A binder for this archaeal SET domain-containing protein had to cover greasy and charged surfaces at once. The site combined an exposed strand edge, aromatic and aliphatic side chains, and many acidic and basic groups. Burying the greasy parts is generally favorable, but polar groups that lose their water need new partners.

Target sequence: MTRDVVIKDAGEKGKGLFANRDFKKGEIILYVDLSNIKKRYTLKEIEESGIDSEHWEYVGYGKYVLDSSPLSYVNHSCDPNAYVEFKKLTERYLIALKPIKKGEEITKDYTLEAVDQIDNETWILKCKCGSKNCRRRVTGDFFKLPKKIQKEKLPYLPTWVRRKYRDRIEKLEKDY

The starting design, a 64-residue minibinder: MSTIEFEIEKVEGGEYTVTIRRDGRVVDVRRFKNLADLRRFLIKRAIRHGSLSLALKFLRLLRR

The predicted pose of the binder on its target:
Amino acid sequence: MTRDVVIKDAGEKGKGLFANRDFKKGEIILYVDLSNIKKRYTLKEIEESGIDSEHWEYVGYGKYVLDSSPLSYVNHSCDPNAYVEFKKLTERYLIALKPIKKGEEITKDYTLEAVDQIDNETWILKCKCGSKNCRRRVTGDFFKLPKKIQKEKLPYLPTWVRRKYRDRIEKLEKDY
Amino acid sequence: MSTIEFEIEKVEGGEYTVTIRRDGRVVDVRRFKNLADLRRFLIKRAIRHGSLSLALKFLRLLRR
């Protein structure tokens, strides 16, 4: 049941997720369990399928699913009103970062989920999210953000990220 | 160890570029006519390197 949220047009961004009621700071907006999606693909199977989608989601063990849940429609903002926490990689909570009014678009900072990098590669995109404090350049590596921004966003990093990079997070906290 | 950056941008005329830098120096520039071709490039690269970058999610930012 998605009566608390609605998927609708977000202009040039395509579809977006919008609040259908007010949410308080810290309130769980929705919960998704991706383990319920049975069709699983390797990256090679995605390529071979020819399925073009922006809704591919990683579910572990080299496998991906097409996520049709409302969570997959949450757009990026550099100054978001929500964030994602994980119980496990497949079990995700969308949580209000601050009060959200009915009718507002619900947004998250995609960089908070982008710390699972392999090798020394980084993706950078020219961001047009429209927020007042837009970073203009959005990176695929949280730790390459300016340190002030890293510290500001630190409370909203998923627990698994904080655990995996504990030493680096502790150093960041001590330096400021 | 070398760092590699993939800068993705929508350019005039509705095309997309990926500028590839090694240690800050441009080593390649790729052009794509649409997002579908760009997504295929990212998937093929992910197969070689064992991970799909979150860049697929960020591509929504380029629709504007």

All structures and outcomes here came from computational prediction, and none was tested experimentally. A script chose the mutations, and each step was compared with the best design so far.

## Step 1: E5A

The binder's first strand paired with the target's strand edge, where E5 rested against the target's I124. With E5A, predicted binding was essentially unchanged. Alanine only grazed the target's T122 and I124, suggesting that the glutamate contributed little. The starting design stayed.

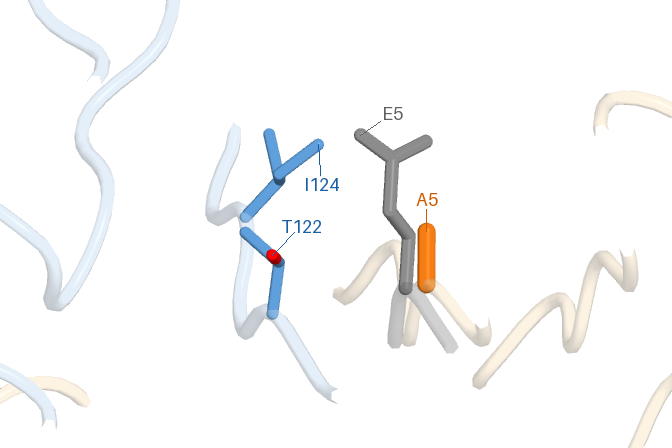
E5A near the target's T122 and I124, with the old side chain gray, the new one orange and target residues blue. In every panel, a dashed line is a polar contact in that particular model; some don't hold up in repeat predictions, and the text doesn't count them.

## Step 2: L52I and R60V

The binder's loop residue L52 touched the target's L43 and Y64. R60, in the second helix, formed a salt bridge with the target's E54 and hydrogen bonds to H55, Y110 and nearby backbone.

Mutating both gave a comparable predicted binder, which was not kept. Isoleucine barely reached Y64, while valine lay against E54 and Y110. The arginine's polar network apparently mattered less than its size suggested.

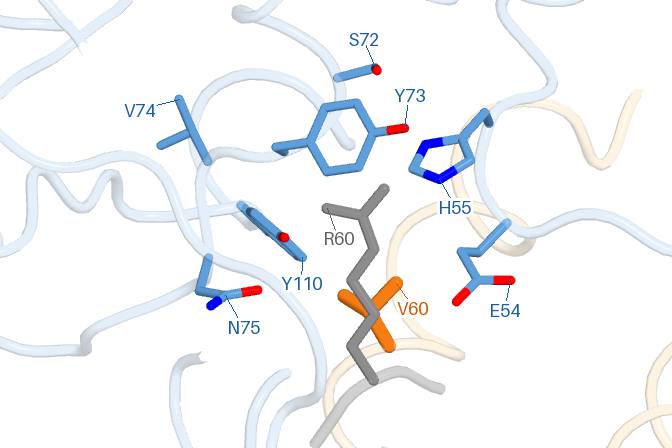
R60V among the target's E54, H55 and Y110.

## Step 3: M1R and L59M

The binder's M1 touched the target's N120, and L59, in the second helix, brushed L125. The mutant was predicted to bind about as tightly and was set aside. Arginine gained a salt bridge to the target's D119, perhaps too exposed to count, and methionine remained marginal.

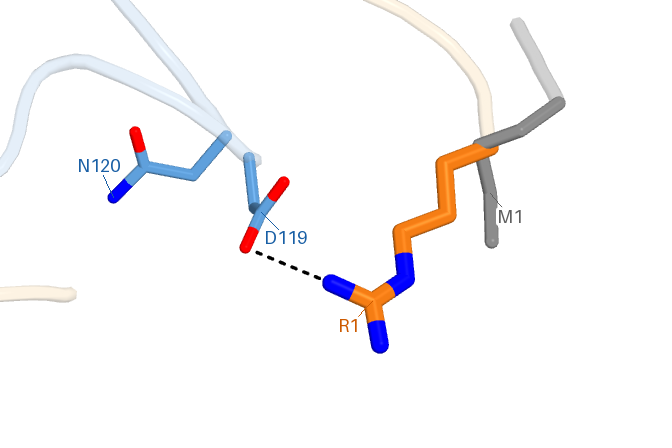
M1R beside the target's D119 and N120.

## Step 4: S53N and R60S

This step replaced the binder's loop residue S53, which lay against the target's W123, and again removed R60's network around E54. Predicted binding held level, so the starting design remained. Both new residues made only glancing contacts, a further hint that R60 was dispensable.

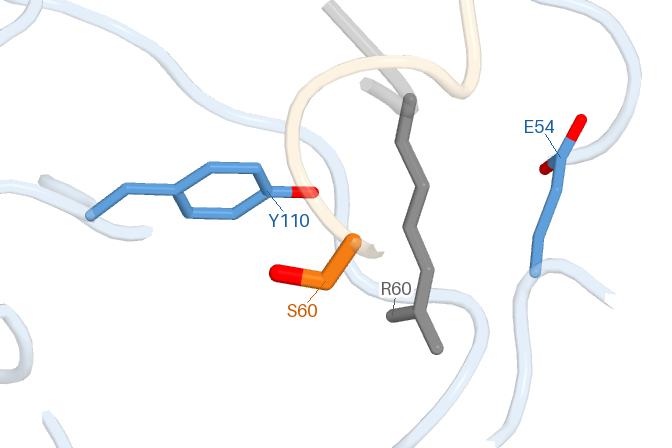
R60S near the target's E54 and Y110, with the old binder laid onto the new pose.

## Step 5: R39E and S51D

R39, in the binder's first helix, formed a salt bridge with the target's D52. The loop residue S51 skimmed the target's L43, Y64 and I118.

The double mutant was a poorer predicted binder and was dropped. Its pose was too uncertain to assign contacts. Glutamate could have repelled D52, or aspartate could have been uncomfortable near greasy neighbors.

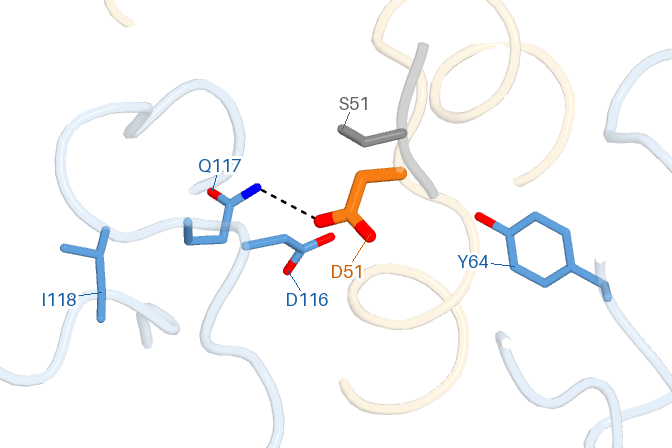
S51D with the target's Y64, D116 and I118.

## Step 6: F6L and F58L

F6, on the binder's pairing strand, touched the target's E121 and W123 and made backbone hydrogen bonds with T122 and I124. F58, in the second helix, sat against the target's Y110, L125 and V138.

This version was predicted to bind more tightly and became the best design so far. L6 preserved the old contacts, while L58 met Y110, T111 and L125. Leucine may have fitted more easily than a rigid ring, though neither mutation was tested alone.

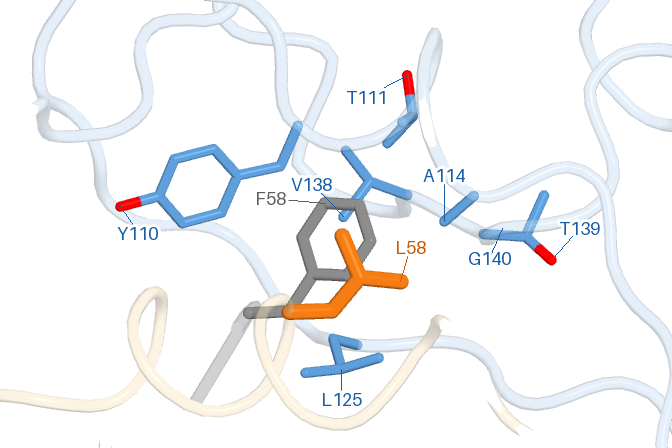
F58L among the target's Y110, T111, L125 and V138.

## Step 7: R39K

Here the binder's R39, partner of the target's D52, became another positive residue. The result was a poorer predicted binder, and arginine stayed. Lysine bridged to both D52 and E54 on the target, but the binder's I4 lost a backbone bond to the target's N120. Charge alone seemed insufficient, so arginine's reach or shape may have mattered.

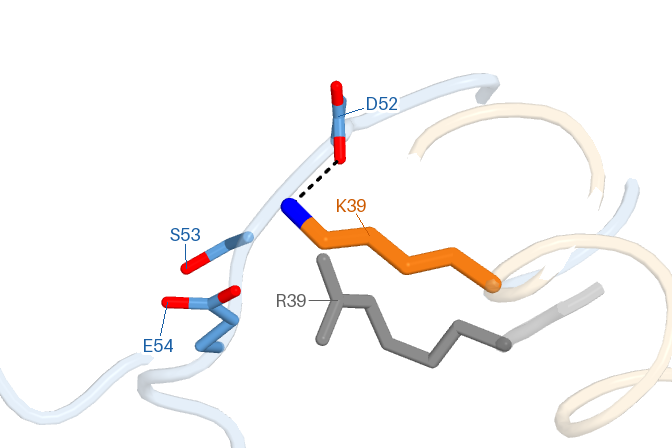
R39K beside the target's D52, S53 and E54.

## Step 8: A55M and L59K

A55 began the binder's second helix, touching the target's W123 and bonding through its backbone to D116. L59 still only brushed the target's L125.

Predicted binding weakened, and the pair was discarded. Methionine retained W123 but lost the D116 bond, while lysine contacted the target's E54. Either crowding at 55 or a new charge at 59 could have been responsible.

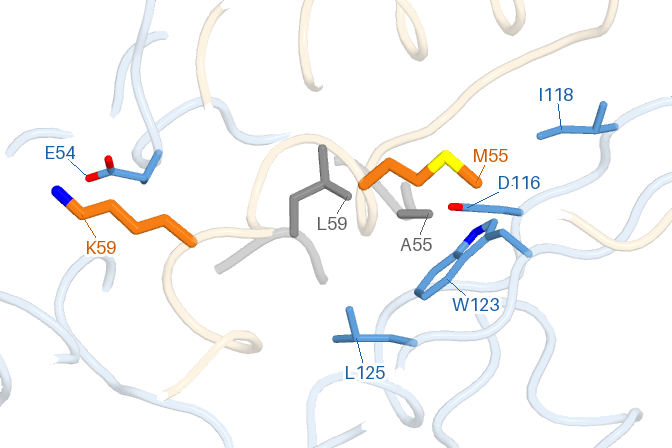
A55M and L59K near the target's E54, D116, W123 and L125.

## Step 9: L6I and I43A

The binder's L6 lay against the target's E121 and W123, and I43, in the first helix, touched the target's E47. Together, the mutations gave a far poorer predicted binder and were rejected.

Isoleucine kept leucine's contacts, but alanine barely reached the target, and the binder's I47 lost the target's L43, K44 and E47. Looser helix packing was a plausible cause, though isoleucine's branching may also have hurt.

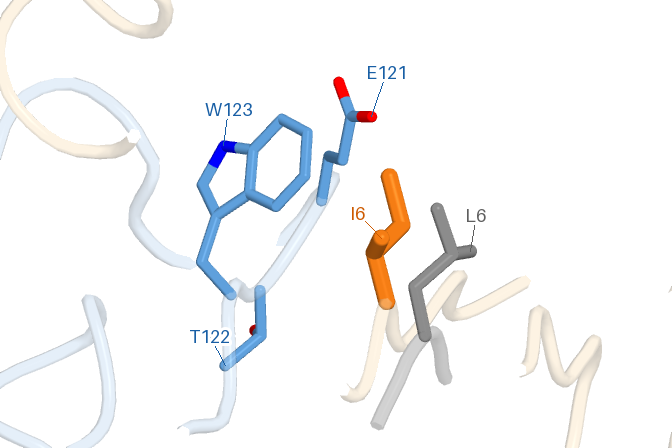
L6I beside the target's E121, T122 and W123.

## Step 10: L52P

By now, the binder's L52 made only faint contact with the target's Y58, Y64, D116 and I118. L52P was predicted to bind more tightly and became the best design so far.

Proline settled against I118, and its backbone hydrogen-bonded to Y64. Because its ring restricts backbone rotation, it may have held the loop between the helices in a suitable shape.

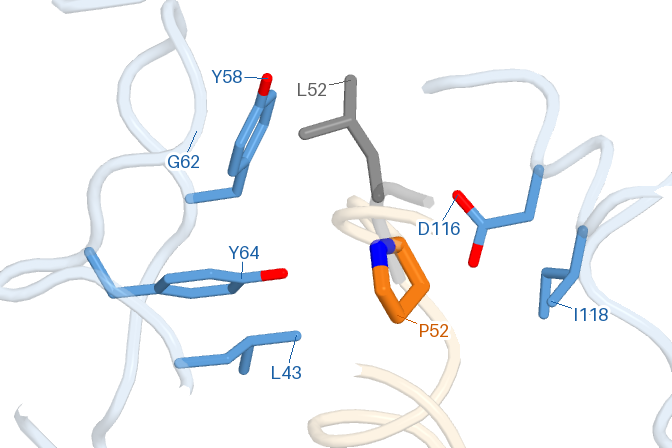
L52P among the target's Y58, Y64, D116 and I118.

## Step 11: L42I

L42, in the binder's first helix, leaned on the target's W123. Its isomer made a poorer predicted binder, so leucine was retained. Isoleucine still touched W123, but the binder's L54 lost the target's D116 and L58 lost Y110. Branching closer to the backbone may have shifted the helices.

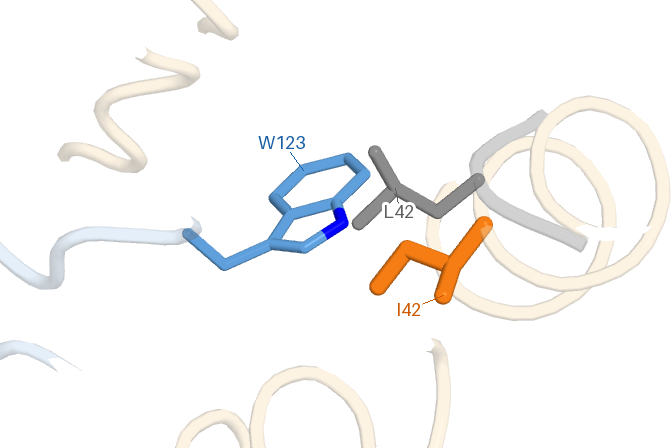
L42I against the target's W123.

## Step 12: L6N and L54P

The binder's L6 touched the target's W123, while its loop residue L54 reached the target's T111, E113, A114, D116 and G140. The mutant was predicted to bind more weakly and was not kept.

Asparagine added hydrogen bonds to the target's E121 and T122, but put a polar group against tryptophan. Proline touched only A114 and D116 and lost the backbone bond to D116. Either could have been costly.

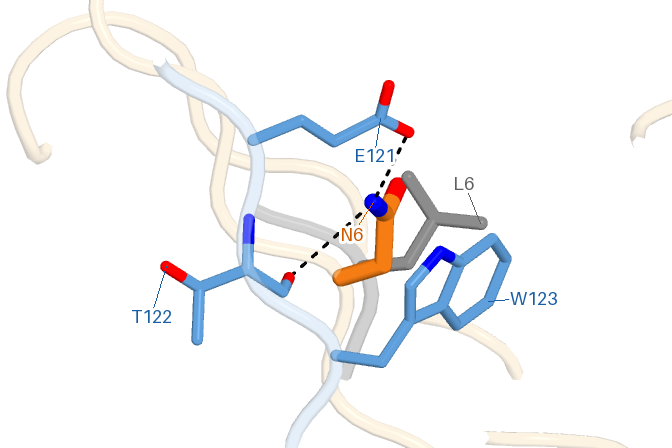
L6N with the target's E121, T122 and W123.

## Step 13: R63Q

Near the end of the binder's second helix, R63 formed a salt bridge with the target's E54. Predicted binding was weaker with glutamine, and arginine remained. Glutamine still hydrogen-bonded to E54, suggesting that a neutral partner could not replace the charge.

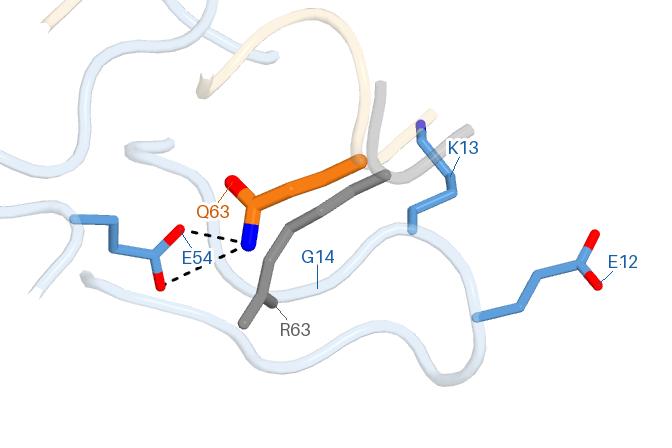
R63Q near the target's K13 and E54.

## Step 14: K57R and L58V

K57, in the binder's second helix, bridged to the target's E57 and E113 and touched Y110, close to the positive R92 and K108. Its neighbor L58 contacted the target's Y110 and L125.

The pair yielded a poorer predicted binder and was dropped. Arginine kept the salt bridges but lost Y110, while valine kept both partners. Thinner coverage of Y110 or valine's lower helix propensity might explain the result.

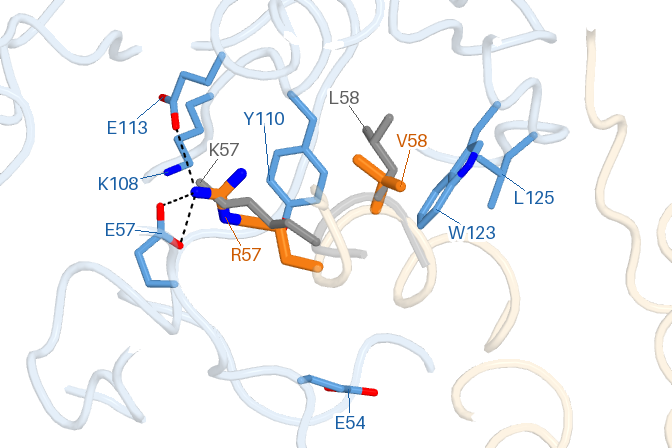
K57R and L58V among the target's E57, Y110, E113 and L125.

## Step 15: A55P

This step changed only the binder's A55, with its W123 contact and backbone bond to the target's D116. The mutant was predicted to bind about equally well and was not adopted.

Proline touched the target's A114, Q117 and W123, while binder positions 53 to 55 lost their backbone bonds to D116. New packing may have compensated, and proline often suits the start of a helix.

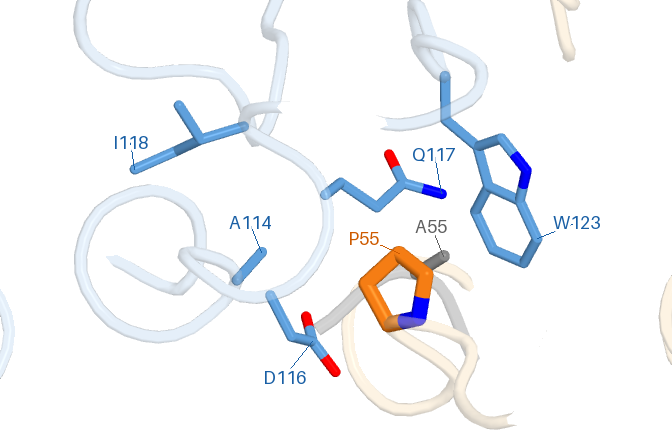
A55P beside the target's A114, D116, Q117 and W123.

## Step 16: R45N

R45, in the binder's first helix, formed a salt bridge with the target's E121 and lay against W123. R45N was predicted to bind far more weakly and was rejected. Asparagine hydrogen-bonded to E121 but no longer reached W123. Arginine probably did two jobs, pairing with the acid and covering the ring.

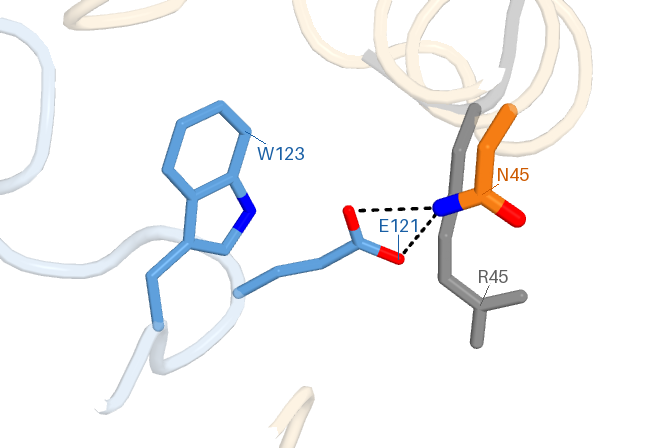
R45N with the target's E121 and W123.

## Step 17: L6Y

The binder's L6, resting on the target's W123 within the strand pairing, was now mutated alone. Tyrosine made a far poorer predicted binder, so leucine stayed.

The pairing survived and the ring touched E121 and W123, but the binder's R45 lost its salt bridge to E121. Since phenylalanine had been accommodated earlier, tyrosine's extra hydroxyl may have disturbed that pair.

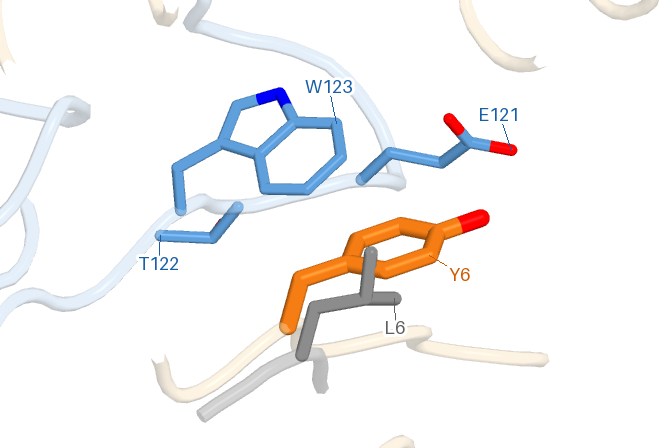
L6Y beside the target's E121, T122 and W123.

## Step 18: R64K

The binder's terminal R64 touched the target's K128, C129 and like-charged K13, and hydrogen-bonded to the backbone of H76. Predicted binding barely moved with lysine, which was not kept. It touched the target's E12 and K128 instead, suggesting a forgiving position.

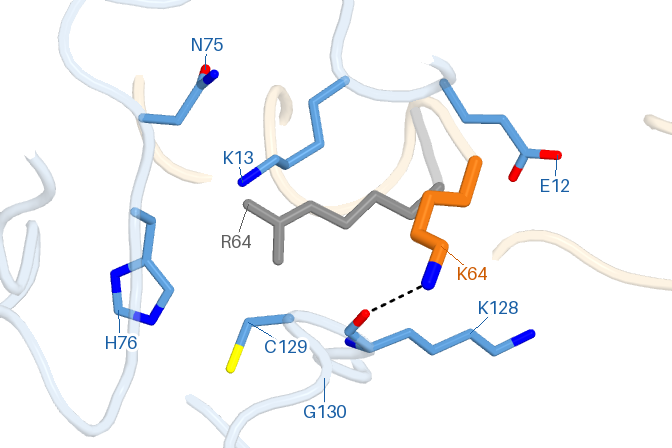
R64K near the target's E12, K13, H76 and K128.

## What the target wanted

The best design overall came from step 10 and carried F6L, F58L and L52P. It was a far better predicted binder than the start, with a confidently modelled interface.

Final sequence: MSTIELEIEKVEGGEYTVTIRRDGRVVDVRRFKNLADLRRFLIKRAIRHGSPSLALKLLRLLRR

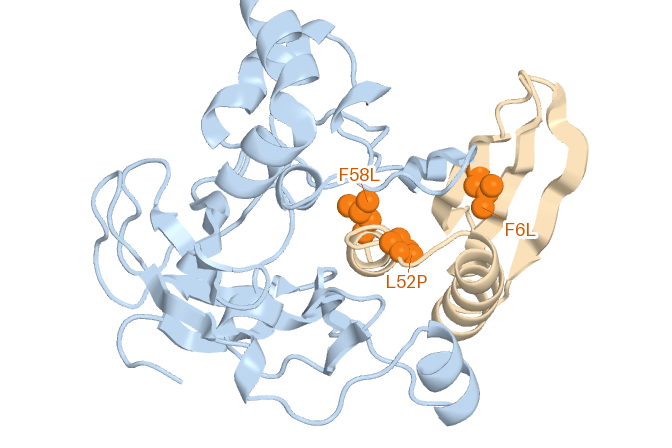
The final complex, with the target pale blue, the binder pale orange and side chains that differ from the start as orange spheres.

The predictions favored a binder strand, positions 4 to 8, paired along the target's N120 to K126, with leucines at binder positions 6 and 42 against the target's W123. They also favored a leucine at 58 against the target's Y110 and L125, and a proline at 52 beside Y64 and I118. Arginines at binder positions 39, 45 and 63 suited the target's D52, E121 and E54, respectively, with 45 also covering W123. Binder positions 1, 5, 60 and 64 appeared more tolerant.

The predictions argued against replacing those three arginines, or using tyrosine at 6 or isoleucine at 42. Paired mutations gave less certain warnings against acids at 39 and 51, shrinking 43 or 58, and enlarging 55 to methionine. Extra salt bridges and hydrogen bonds did not by themselves bring tighter predicted binding, and the shape of a side chain seemed to matter as much as its chemical class.